# A minibinder against phosphopantetheine adenylyltransferase

The binder covered a surface of helices, strand ends and loops on phosphopantetheine adenylyltransferase from Porphyromonas cangingivalis, an enzyme of coenzyme A biosynthesis. This surface mixed nonpolar side chains with several arginines. All structures here were models, and every binding outcome was predicted from them rather than measured.

Target sequence: MTNNEQTSPKVGIYAGSFDPFTIGHVDIVQRALRLVDTLHIVIGVNPRKASFIPSDERLKTIQELYSDNPHIVVALNEGLTATYAKANGATVLIRGIRNVTDMEYERSMADIHLTHFGLDTILLFSSPELAGISSSVVRELATFGEDYSRYIP

Starting binder, 80 residues: MRLFEFSRGNELILYLSPDDEYVVAFLRTDPNGELALYEFTFDRDGELVEFQNWGAPDAEFDAALDEAERFLARVARRLR

Predicted complex (target, then binder):
């Protein structure tokens, strides 16, 4: 009997638009890898809205970032995230949170995901120095013509 | 965070993010329909900027988005 353990490998899902992927997301991925054997970074696609970065570019960039890490799978998902999770044997969702306001919402979502899809949620707090960084902040800086390159990996 | 519920077999959960974005989770629990769960993120001007489909047929996307937008318009009027 071999496992790192005497249990099945833990597969986690980190789902989001990642538009763009930020150093805040990098931090969460790094932390999640301490808790799961494989992490799927699942890029959601909005077919009805122009994105800040096209989905194929997001996929390529994130895949290249983790190309030497066999514990990370990066995928576009144009379908249902719960179906993706089931097809890949995922048992947990990883969600990053930055403050107590996030916690109340994330508790509601965690209850829904567990009840309806059988997926437990692990909430990971952003590092304090990165808590102000998000895709939304990057997009807003871009709107004002500000340099956001330091927030992109 | 502020939670809102509707009685037409749909639930909408509103969350105002630290980035001043409105996150609306749309959940249909109609016992005769498939479960639908969408997460919509709108900027402060009401434009859709992010979207997650957790478990719903694509055919219901437009109806769910329209309901989320109407809900947000009612809430935004009260917040302004």
């Amino acid at each position: 009997m071999t496992n790192n353990e005497q249990t099945s490998p833990k597969v986690g899902i980190y789902a989001g638009s990642f538009d763009p992927f930020t150093i805040g997301h990098v931090d969460i991925v790094q932390r999640a890898l301490r808790l799961v054997d494989t992490l799927h970074i699942v890029i959601g696609v909005n077919p009805r809205k122009a994105s800040f970065i096209p989905s194929d570019e997001r996929l390529k960039t994130i895949q290249e970032l983790y190309s030497d890490n066999p514990h990370i799978v990066v995928a576009l998902n144009e379908g249902l995230t719960a179906t993706y999770a089931k097809a890949n044997g995922a048992t947990v969702l990883i969600r990053g949170i930055r403050n107590v306001t996030d916690m109340e919402y994330e508790r509601s979502m965690a209850d829904i995901h567990l009840t309806h899809f059988g997926l437990d949620t692990i909430l990971l707090f952003s590092s304090p120095e990165l808590a102000g960084i998000s895709s939304s902040v990057v997009r807003e800086l871009a709107t004002f013509g500000e340099d956001y390159s330091r927030y992109i990996p | 965070m502020r939670l809102f519920e509707f009685s037409r077999g749909n639930e909408l959960i509103l969350y105002l993010s630290p980035d001043d974005e409105y996150v609306v989770a749309f959940l249909r629990t109609d016992p005769n329909g498939e479960l639908a769960l969408y997460e919509f993120t709108f900027d402060r001007d009401g434009e859709l900027v992010e979207f997650q489909n957790w478990g719903a047929p694509d055919a219901e996307f437009d109806a769910a988005l329209d309901e989320a937008e109407r809900f947000l318009a009612r809430v935004a009027r009260r917040l302004r």

Each variant was made from the best design so far and compared with it. The changed residues always belonged to the binder.

## The face of the binder's sheet and an adjoining loop

The first variant combined leucine 3 to methionine, glutamate 21 to lysine, leucine 27 to valine and glutamate 39 to lysine. Leu3 had no steady contact, Leu27 lay against the target's Ile112, and Glu21 and Glu39 formed salt bridges with its Arg139 and Arg95, respectively. Predicted affinity fell, and the binder could not be placed reliably. Two lysines facing arginines were plausible causes, but the four effects could not be separated.

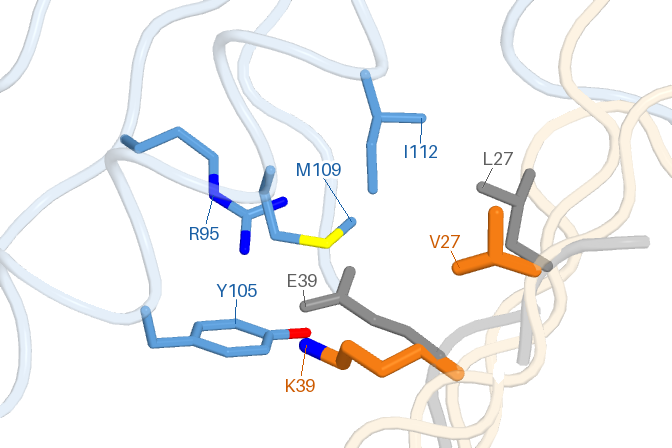
Glutamate 39 to lysine and leucine 27 to valine, laid onto the earlier pose near target Arg95, Tyr105, Met109 and Ile112, with old side chains gray, new ones orange and target residues blue. Throughout, dashed lines are the polar contacts of just the one model drawn; the discussion ignores those that don't recur across predictions.

Alanine 56 to leucine enlarged a loop residue that only grazed the target's Leu80. Predicted affinity stayed about level, and the starting design was retained. The modeled pose was uncertain, so any new contact was unknown.

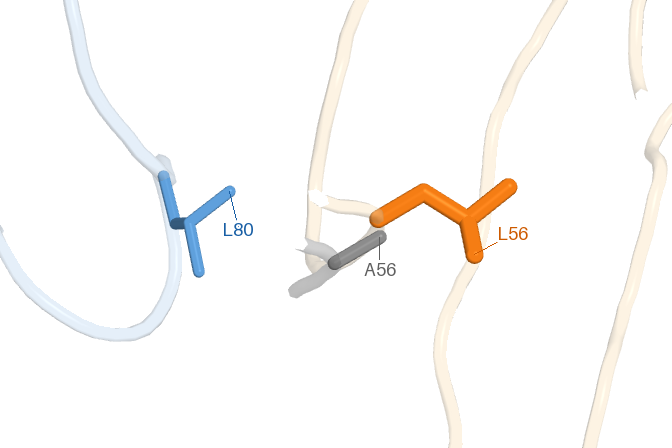
Alanine 56 to leucine beside target Leu80.

Glutamate 39 to lysine was then made alone. Besides pairing with the target's Arg95, this fourth-strand glutamate hydrogen-bonded to Tyr105 and rested against Tyr105 and Met109. The change was predicted to destabilize the complex and was dropped. No dependable pose emerged, but reversing the charge presumably removed an attraction to Arg95.

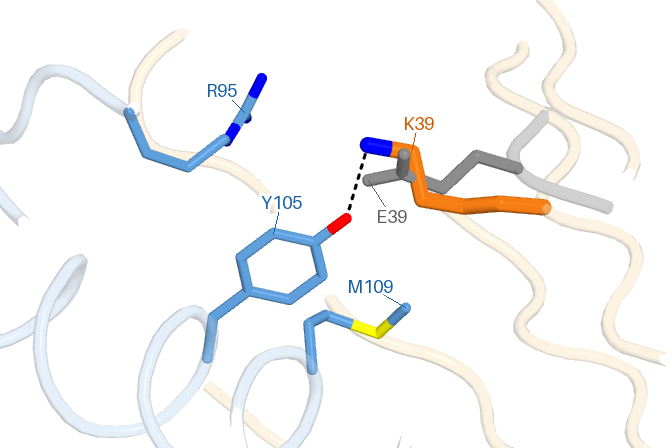
Glutamate 39 to lysine near target Arg95, Tyr105 and Met109.

## The fifth strand and the arginine contacts

Phenylalanine 51 to valine shrank a fifth-strand side chain that lay against the target's Asn46. Predicted affinity hardly moved, and the change was not kept. Val51 met the target's Pro47 and formed a backbone hydrogen bond with Val45. The pose also shifted: binder Asp19 traded the target's Arg98 and Ser134 for His25, while binder Leu16 and Ser17 bonded to Arg98 through their backbones. Gains and losses may have canceled.

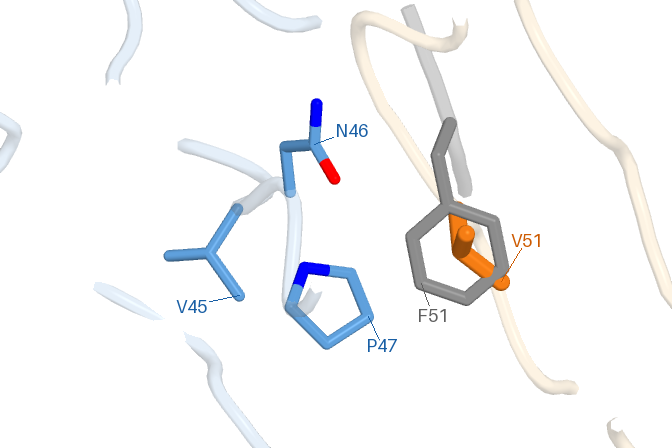
Phenylalanine 51 to valine with target Val45, Asn46 and Pro47.

Tryptophan 54 to asparagine replaced a ring nestled among the target's Thr81, Leu93, His113 and Phe117, at a residue whose backbone bonded to Ala82. The complex was predicted to be about as stable as before, and tryptophan stayed. Asn54 only brushed target residues 78 to 80, and binder Asn53 lost a backbone bond to Thr81. Small gains elsewhere did not clearly explain why so much packing could be spared.

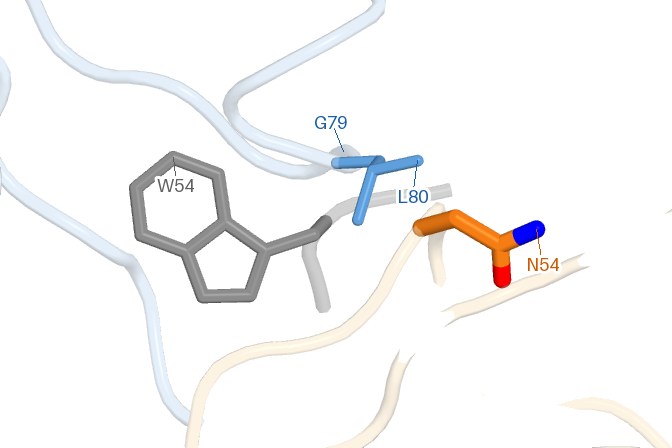
Tryptophan 54 to asparagine near target Gly79 and Leu80, with the old binder laid onto the new pose.

In the third strand, glutamate 21 to threonine removed a carboxylate that hydrogen-bonded to the target's Ser136 and paired with Arg139. Predicted affinity fell, so the change was discarded. The pose was unresolved, but a short, neutral threonine could not have supplied the salt bridge.

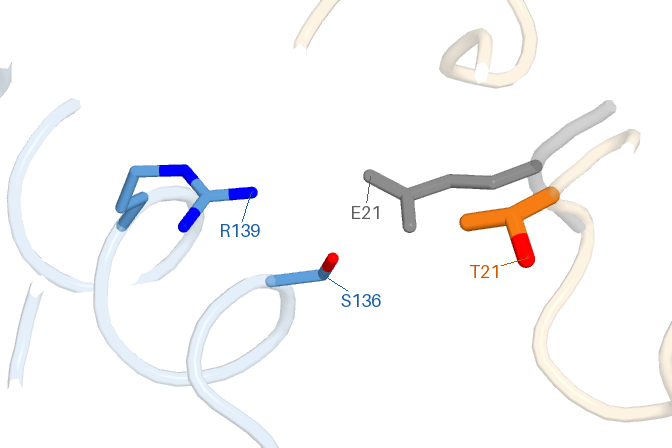
Glutamate 21 to threonine facing target Ser136 and Arg139.

Glutamate 39 to arginine returned to the position touching the target's Arg95, Tyr105 and Met109. This too was predicted to destabilize the complex, and it was rejected. The model gave no reliable placement. Arginine donates hydrogen bonds readily, but like lysine it probably offered the wrong charge to Arg95.

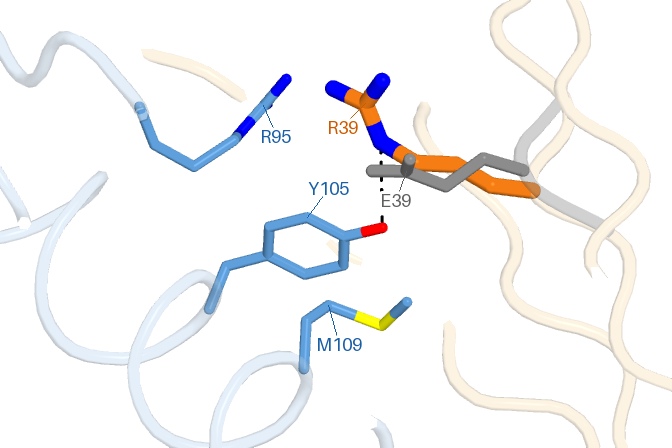
Glutamate 39 to arginine near target Arg95, Tyr105 and Met109.

Valine 49 to glutamine lengthened a fifth-strand residue in faint contact with the target's Arg139. Predicted affinity was essentially unchanged, and valine remained. Gln49 skimmed the target's Lys49 and Arg139, while binder Leu48 lost its packing against that lysine. The amide apparently found no useful partner.

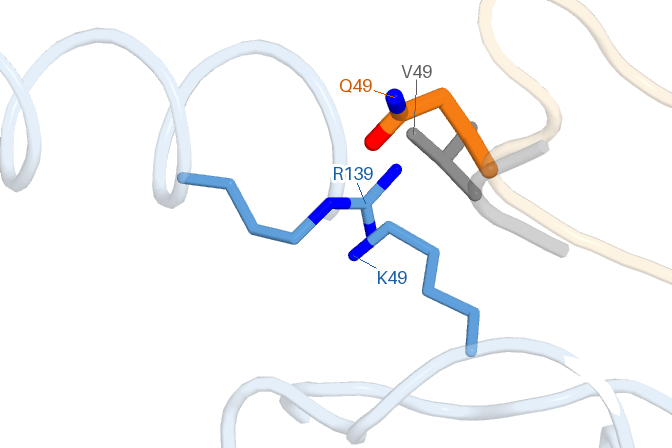
Valine 49 to glutamine near target Lys49 and Arg139.

Glutamate 21 to asparagine put an amide in place of the acid that engaged the target's Ser136 and Arg139. The variant was set aside because predicted affinity fell. Its pose was uncertain. Together with threonine, it suggested that polarity alone was insufficient here, and that glutamate's charge, reach or both mattered.

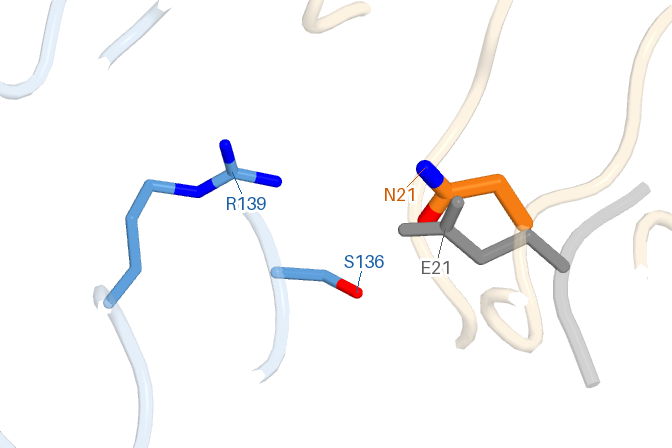
Glutamate 21 to asparagine facing target Ser136 and Arg139.

Valine 49 to leucine offered a larger nonpolar group at the position that grazed the target's Arg139. It was predicted to stabilize the complex and became the best design so far. Leu49 touched the target's Val45, Asn46 and Arg139 only lightly. The pose shifted, with binder Leu16 and Ser17 bonding to Arg98 and binder Asp19 moving to His25. The same exchanges had accompanied Val51 without benefit, so the contacts left the gain largely unexplained.

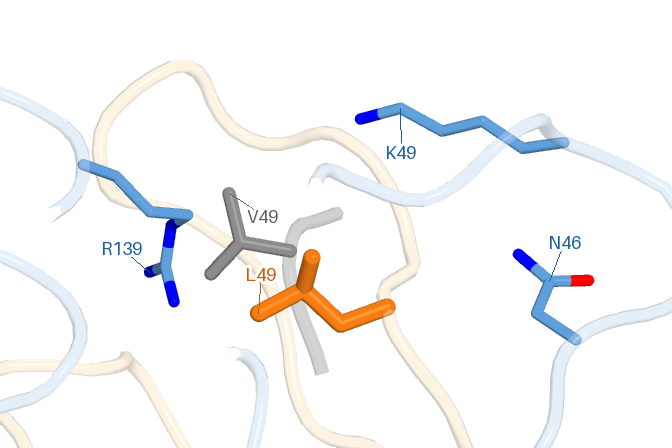
Valine 49 to leucine near target Asn46, Lys49 and Arg139.

## The sheet around the target's Tyr105 and Arg98

Alanine 25 to valine added two methyl groups to a third-strand residue lying against the target's Tyr105. Predicted affinity fell, and alanine was retained. No trustworthy pose was available, but the branched side chain may have crowded a close fit between the binder's sheet and the target's helix.

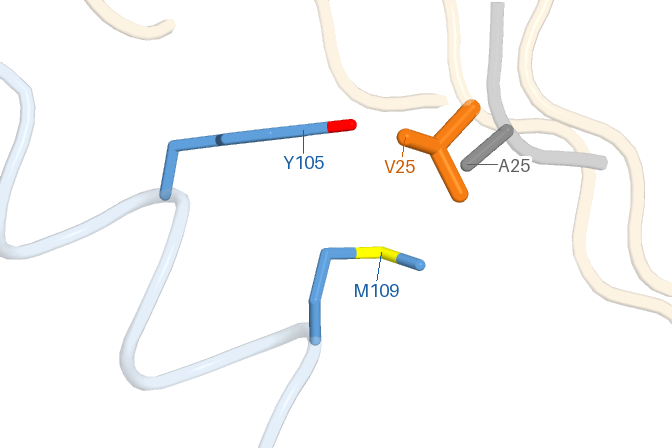
Alanine 25 to valine beside target Tyr105 and Met109.

The next variant joined aspartate 20 to glutamate, glutamate 39 to methionine, glutamate 47 to aspartate and leucine 48 to glutamine. Asp20 engaged the target's Arg98, Ser134 and Ser136, and Glu39 its Arg95, Tyr105 and Met109. Glu47 grazed the target's Lys49, while Leu48 packed and hydrogen-bonded with Asn46. Predicted affinity fell sharply, and all four changes were abandoned. The binder had no convincing placement. Losing the acid at 39 fitted the earlier results, although any of the others could have contributed.

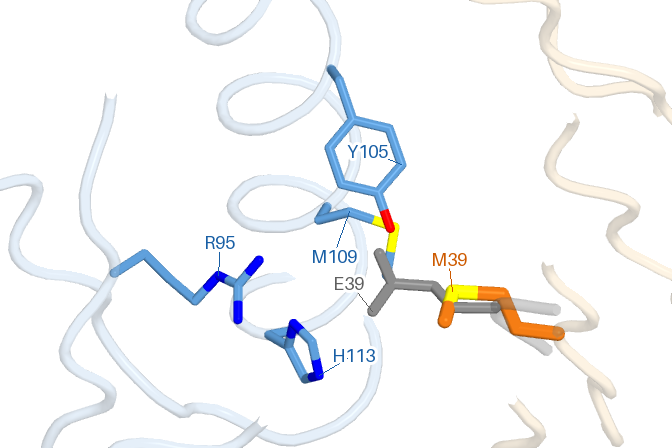
Glutamate 39 to methionine near target Arg95, Tyr105, Met109 and His113.

Serine 17 to asparagine altered a second-strand binder residue whose backbone bonded to the target's Arg98. Predicted affinity rose, and the change was carried forward. Asn17 kept the same bond, and binder Arg2 lost contact with the target's Glu104. No new interaction accounted for the improvement.

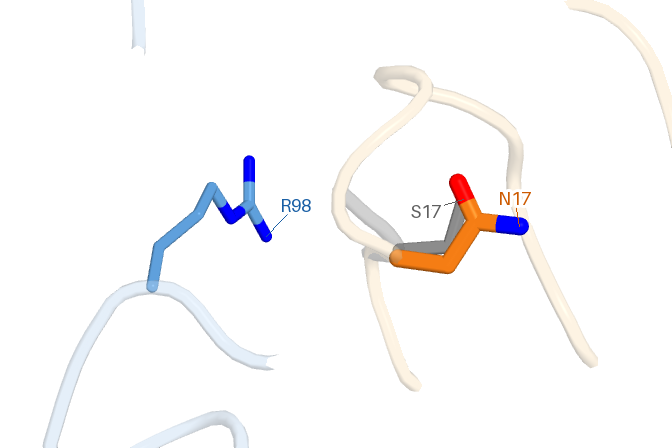
Serine 17 to asparagine beside target Arg98.

## Strands and loops along the target's glycines

Glutamate 50 to serine shortened a fifth-strand residue pressed against the target's Gly16, Ser17, Gly44 and Val45. It was predicted to stabilize the complex and was adopted. Ser50 hydrogen-bonded to the target's Ser17 while keeping most of the packing, and binder Glu69 gained a salt bridge with Arg48. A small hydroxyl probably suited this close site better than a carboxylate that had no salt bridge in the shifted pose.

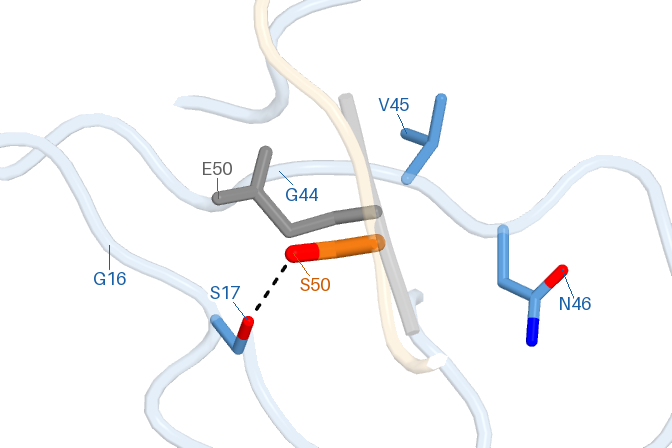
Glutamate 50 to serine among target Gly16, Ser17, Gly44, Val45 and Asn46.

Glutamine 52 to histidine replaced an amide that hydrogen-bonded to the target's Asn77 and Thr81. With little difference in predicted affinity, glutamine was kept. His52 held on to Thr81, bonded to the backbone of the target's Gly16 and Gly44, and packed against Ala15, Val42 and Gly44. Losing the Asn77 bond and contacts elsewhere may have offset these additions.

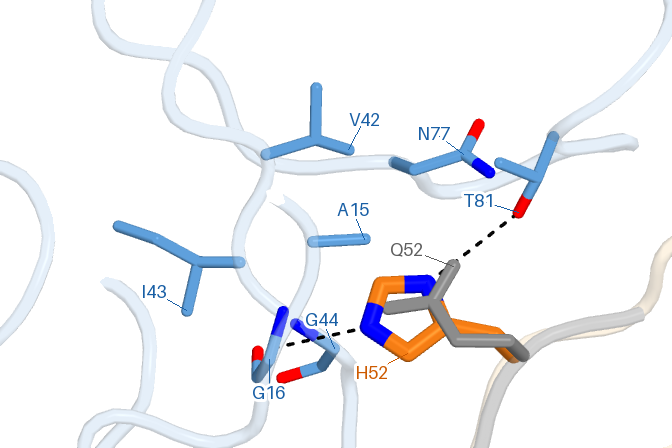
Glutamine 52 to histidine near target Ala15, Gly16, Val42, Gly44, Asn77 and Thr81.

Tyrosine 15 to glycine removed a second-strand ring that rested on the target's Asp102 and Tyr105. Predicted affinity rose, making this the best design so far. Gly15 scarcely reached Tyr105, but binder Pro18 now met the target's Gly96 and Ile97, and binder Met1 formed a backbone bond with Thr101. Although some hydrogen bonds to Arg98 and Ser134 disappeared, removing the ring may have let the neighboring loop settle closer.

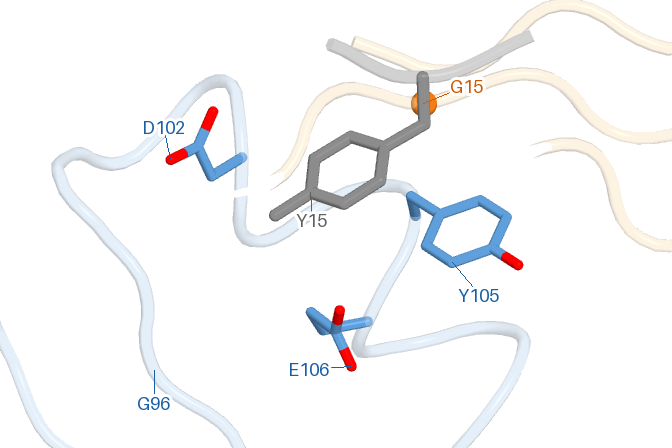
Tyrosine 15 to glycine near target Gly96, Asp102, Tyr105 and Glu106.

Glutamate 47 to leucine replaced a loop residue that by now formed a salt bridge with the target's Lys49. Stability was predicted to be much the same, and the change was not taken up. Leu47 had no steady contact, while binder Phe51 and Gln52 gained hydrogen bonds. Either these compensated or the salt bridge contributed little.

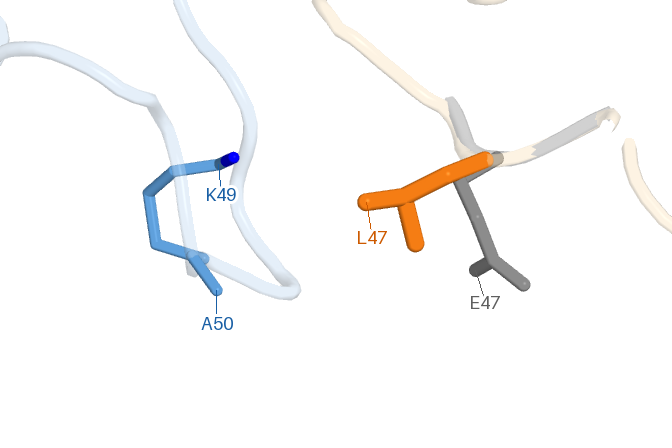
Glutamate 47 to leucine near target Lys49 and Ala50.

Proline 18 to alanine, aspartate 30 to threonine, phenylalanine 51 to tyrosine and aspartate 58 to glutamate came together. Pro18 touched the target's Gly96, Ile97 and Arg98, and Phe51 its Pro47, whereas neither aspartate had a steady partner. The combination was predicted to stabilize the complex and was kept. Ala18 retained Gly96 and Ile97, and Thr30 stayed out of contact. Tyr51 added packing against the target's Gly79 and a hydrogen bond to the Glu78 backbone, while Glu58, in the binder's helix, reached Leu80. These additions may have helped, but no single change could be credited.

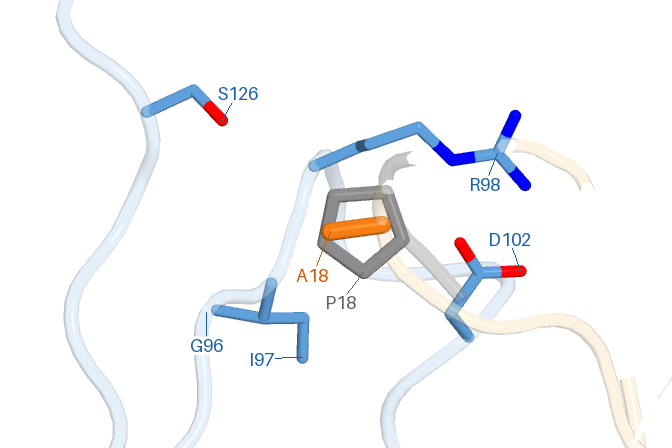
Proline 18 to alanine near target Gly96, Ile97, Arg98, Asp102 and Ser126.

## The whole interface

This last variant was the best overall, with a confidently modeled interface and a predicted affinity far above that of the start. It carried Gly15, Asn17, Ala18, Thr30, Leu49, Ser50, Tyr51 and Glu58.

Final binder: MRLFEFSRGNELILGLNADDEYVVAFLRTTPNGELALYEFTFDRDGELLSYQNWGAPEAEFDAALDEAERFLARVARRLR

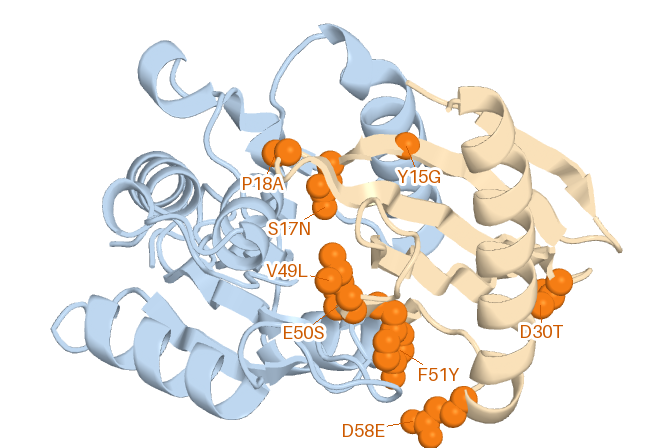
The final complex, with the target pale blue, the binder pale orange and side chains that differ from the start shown as orange spheres.

The predictions favored glutamate at binder positions 21 and 39, opposite the target's Arg139 and Arg95. Neutral replacements at 21 and basic ones at 39 lowered predicted affinity. Binder Asp19, Asp20 and Asp62 also supplied polar contacts to the target's His25, Arg98 and Arg48, respectively, though none was tested alone.

Small residues were favored where the partners came close: glycine at binder position 15, alanine rather than valine at 25, and serine at 50. Leucine at 49 and asparagine at 17 were preferred for less evident reasons. Nonpolar binder residues 13, 23, 27, 35 and 37 covered the target helix from Tyr105 to His116, and Asn53 paired with the backbone around Thr81. Binder positions 47, 51, 52 and 54 tolerated the substitutions tried, even the loss of tryptophan. Overall, the models favored keeping the acids that faced arginines and avoiding extra bulk against the target's Tyr105 and the pocket at Gly16 and Gly44 opposite binder position 50.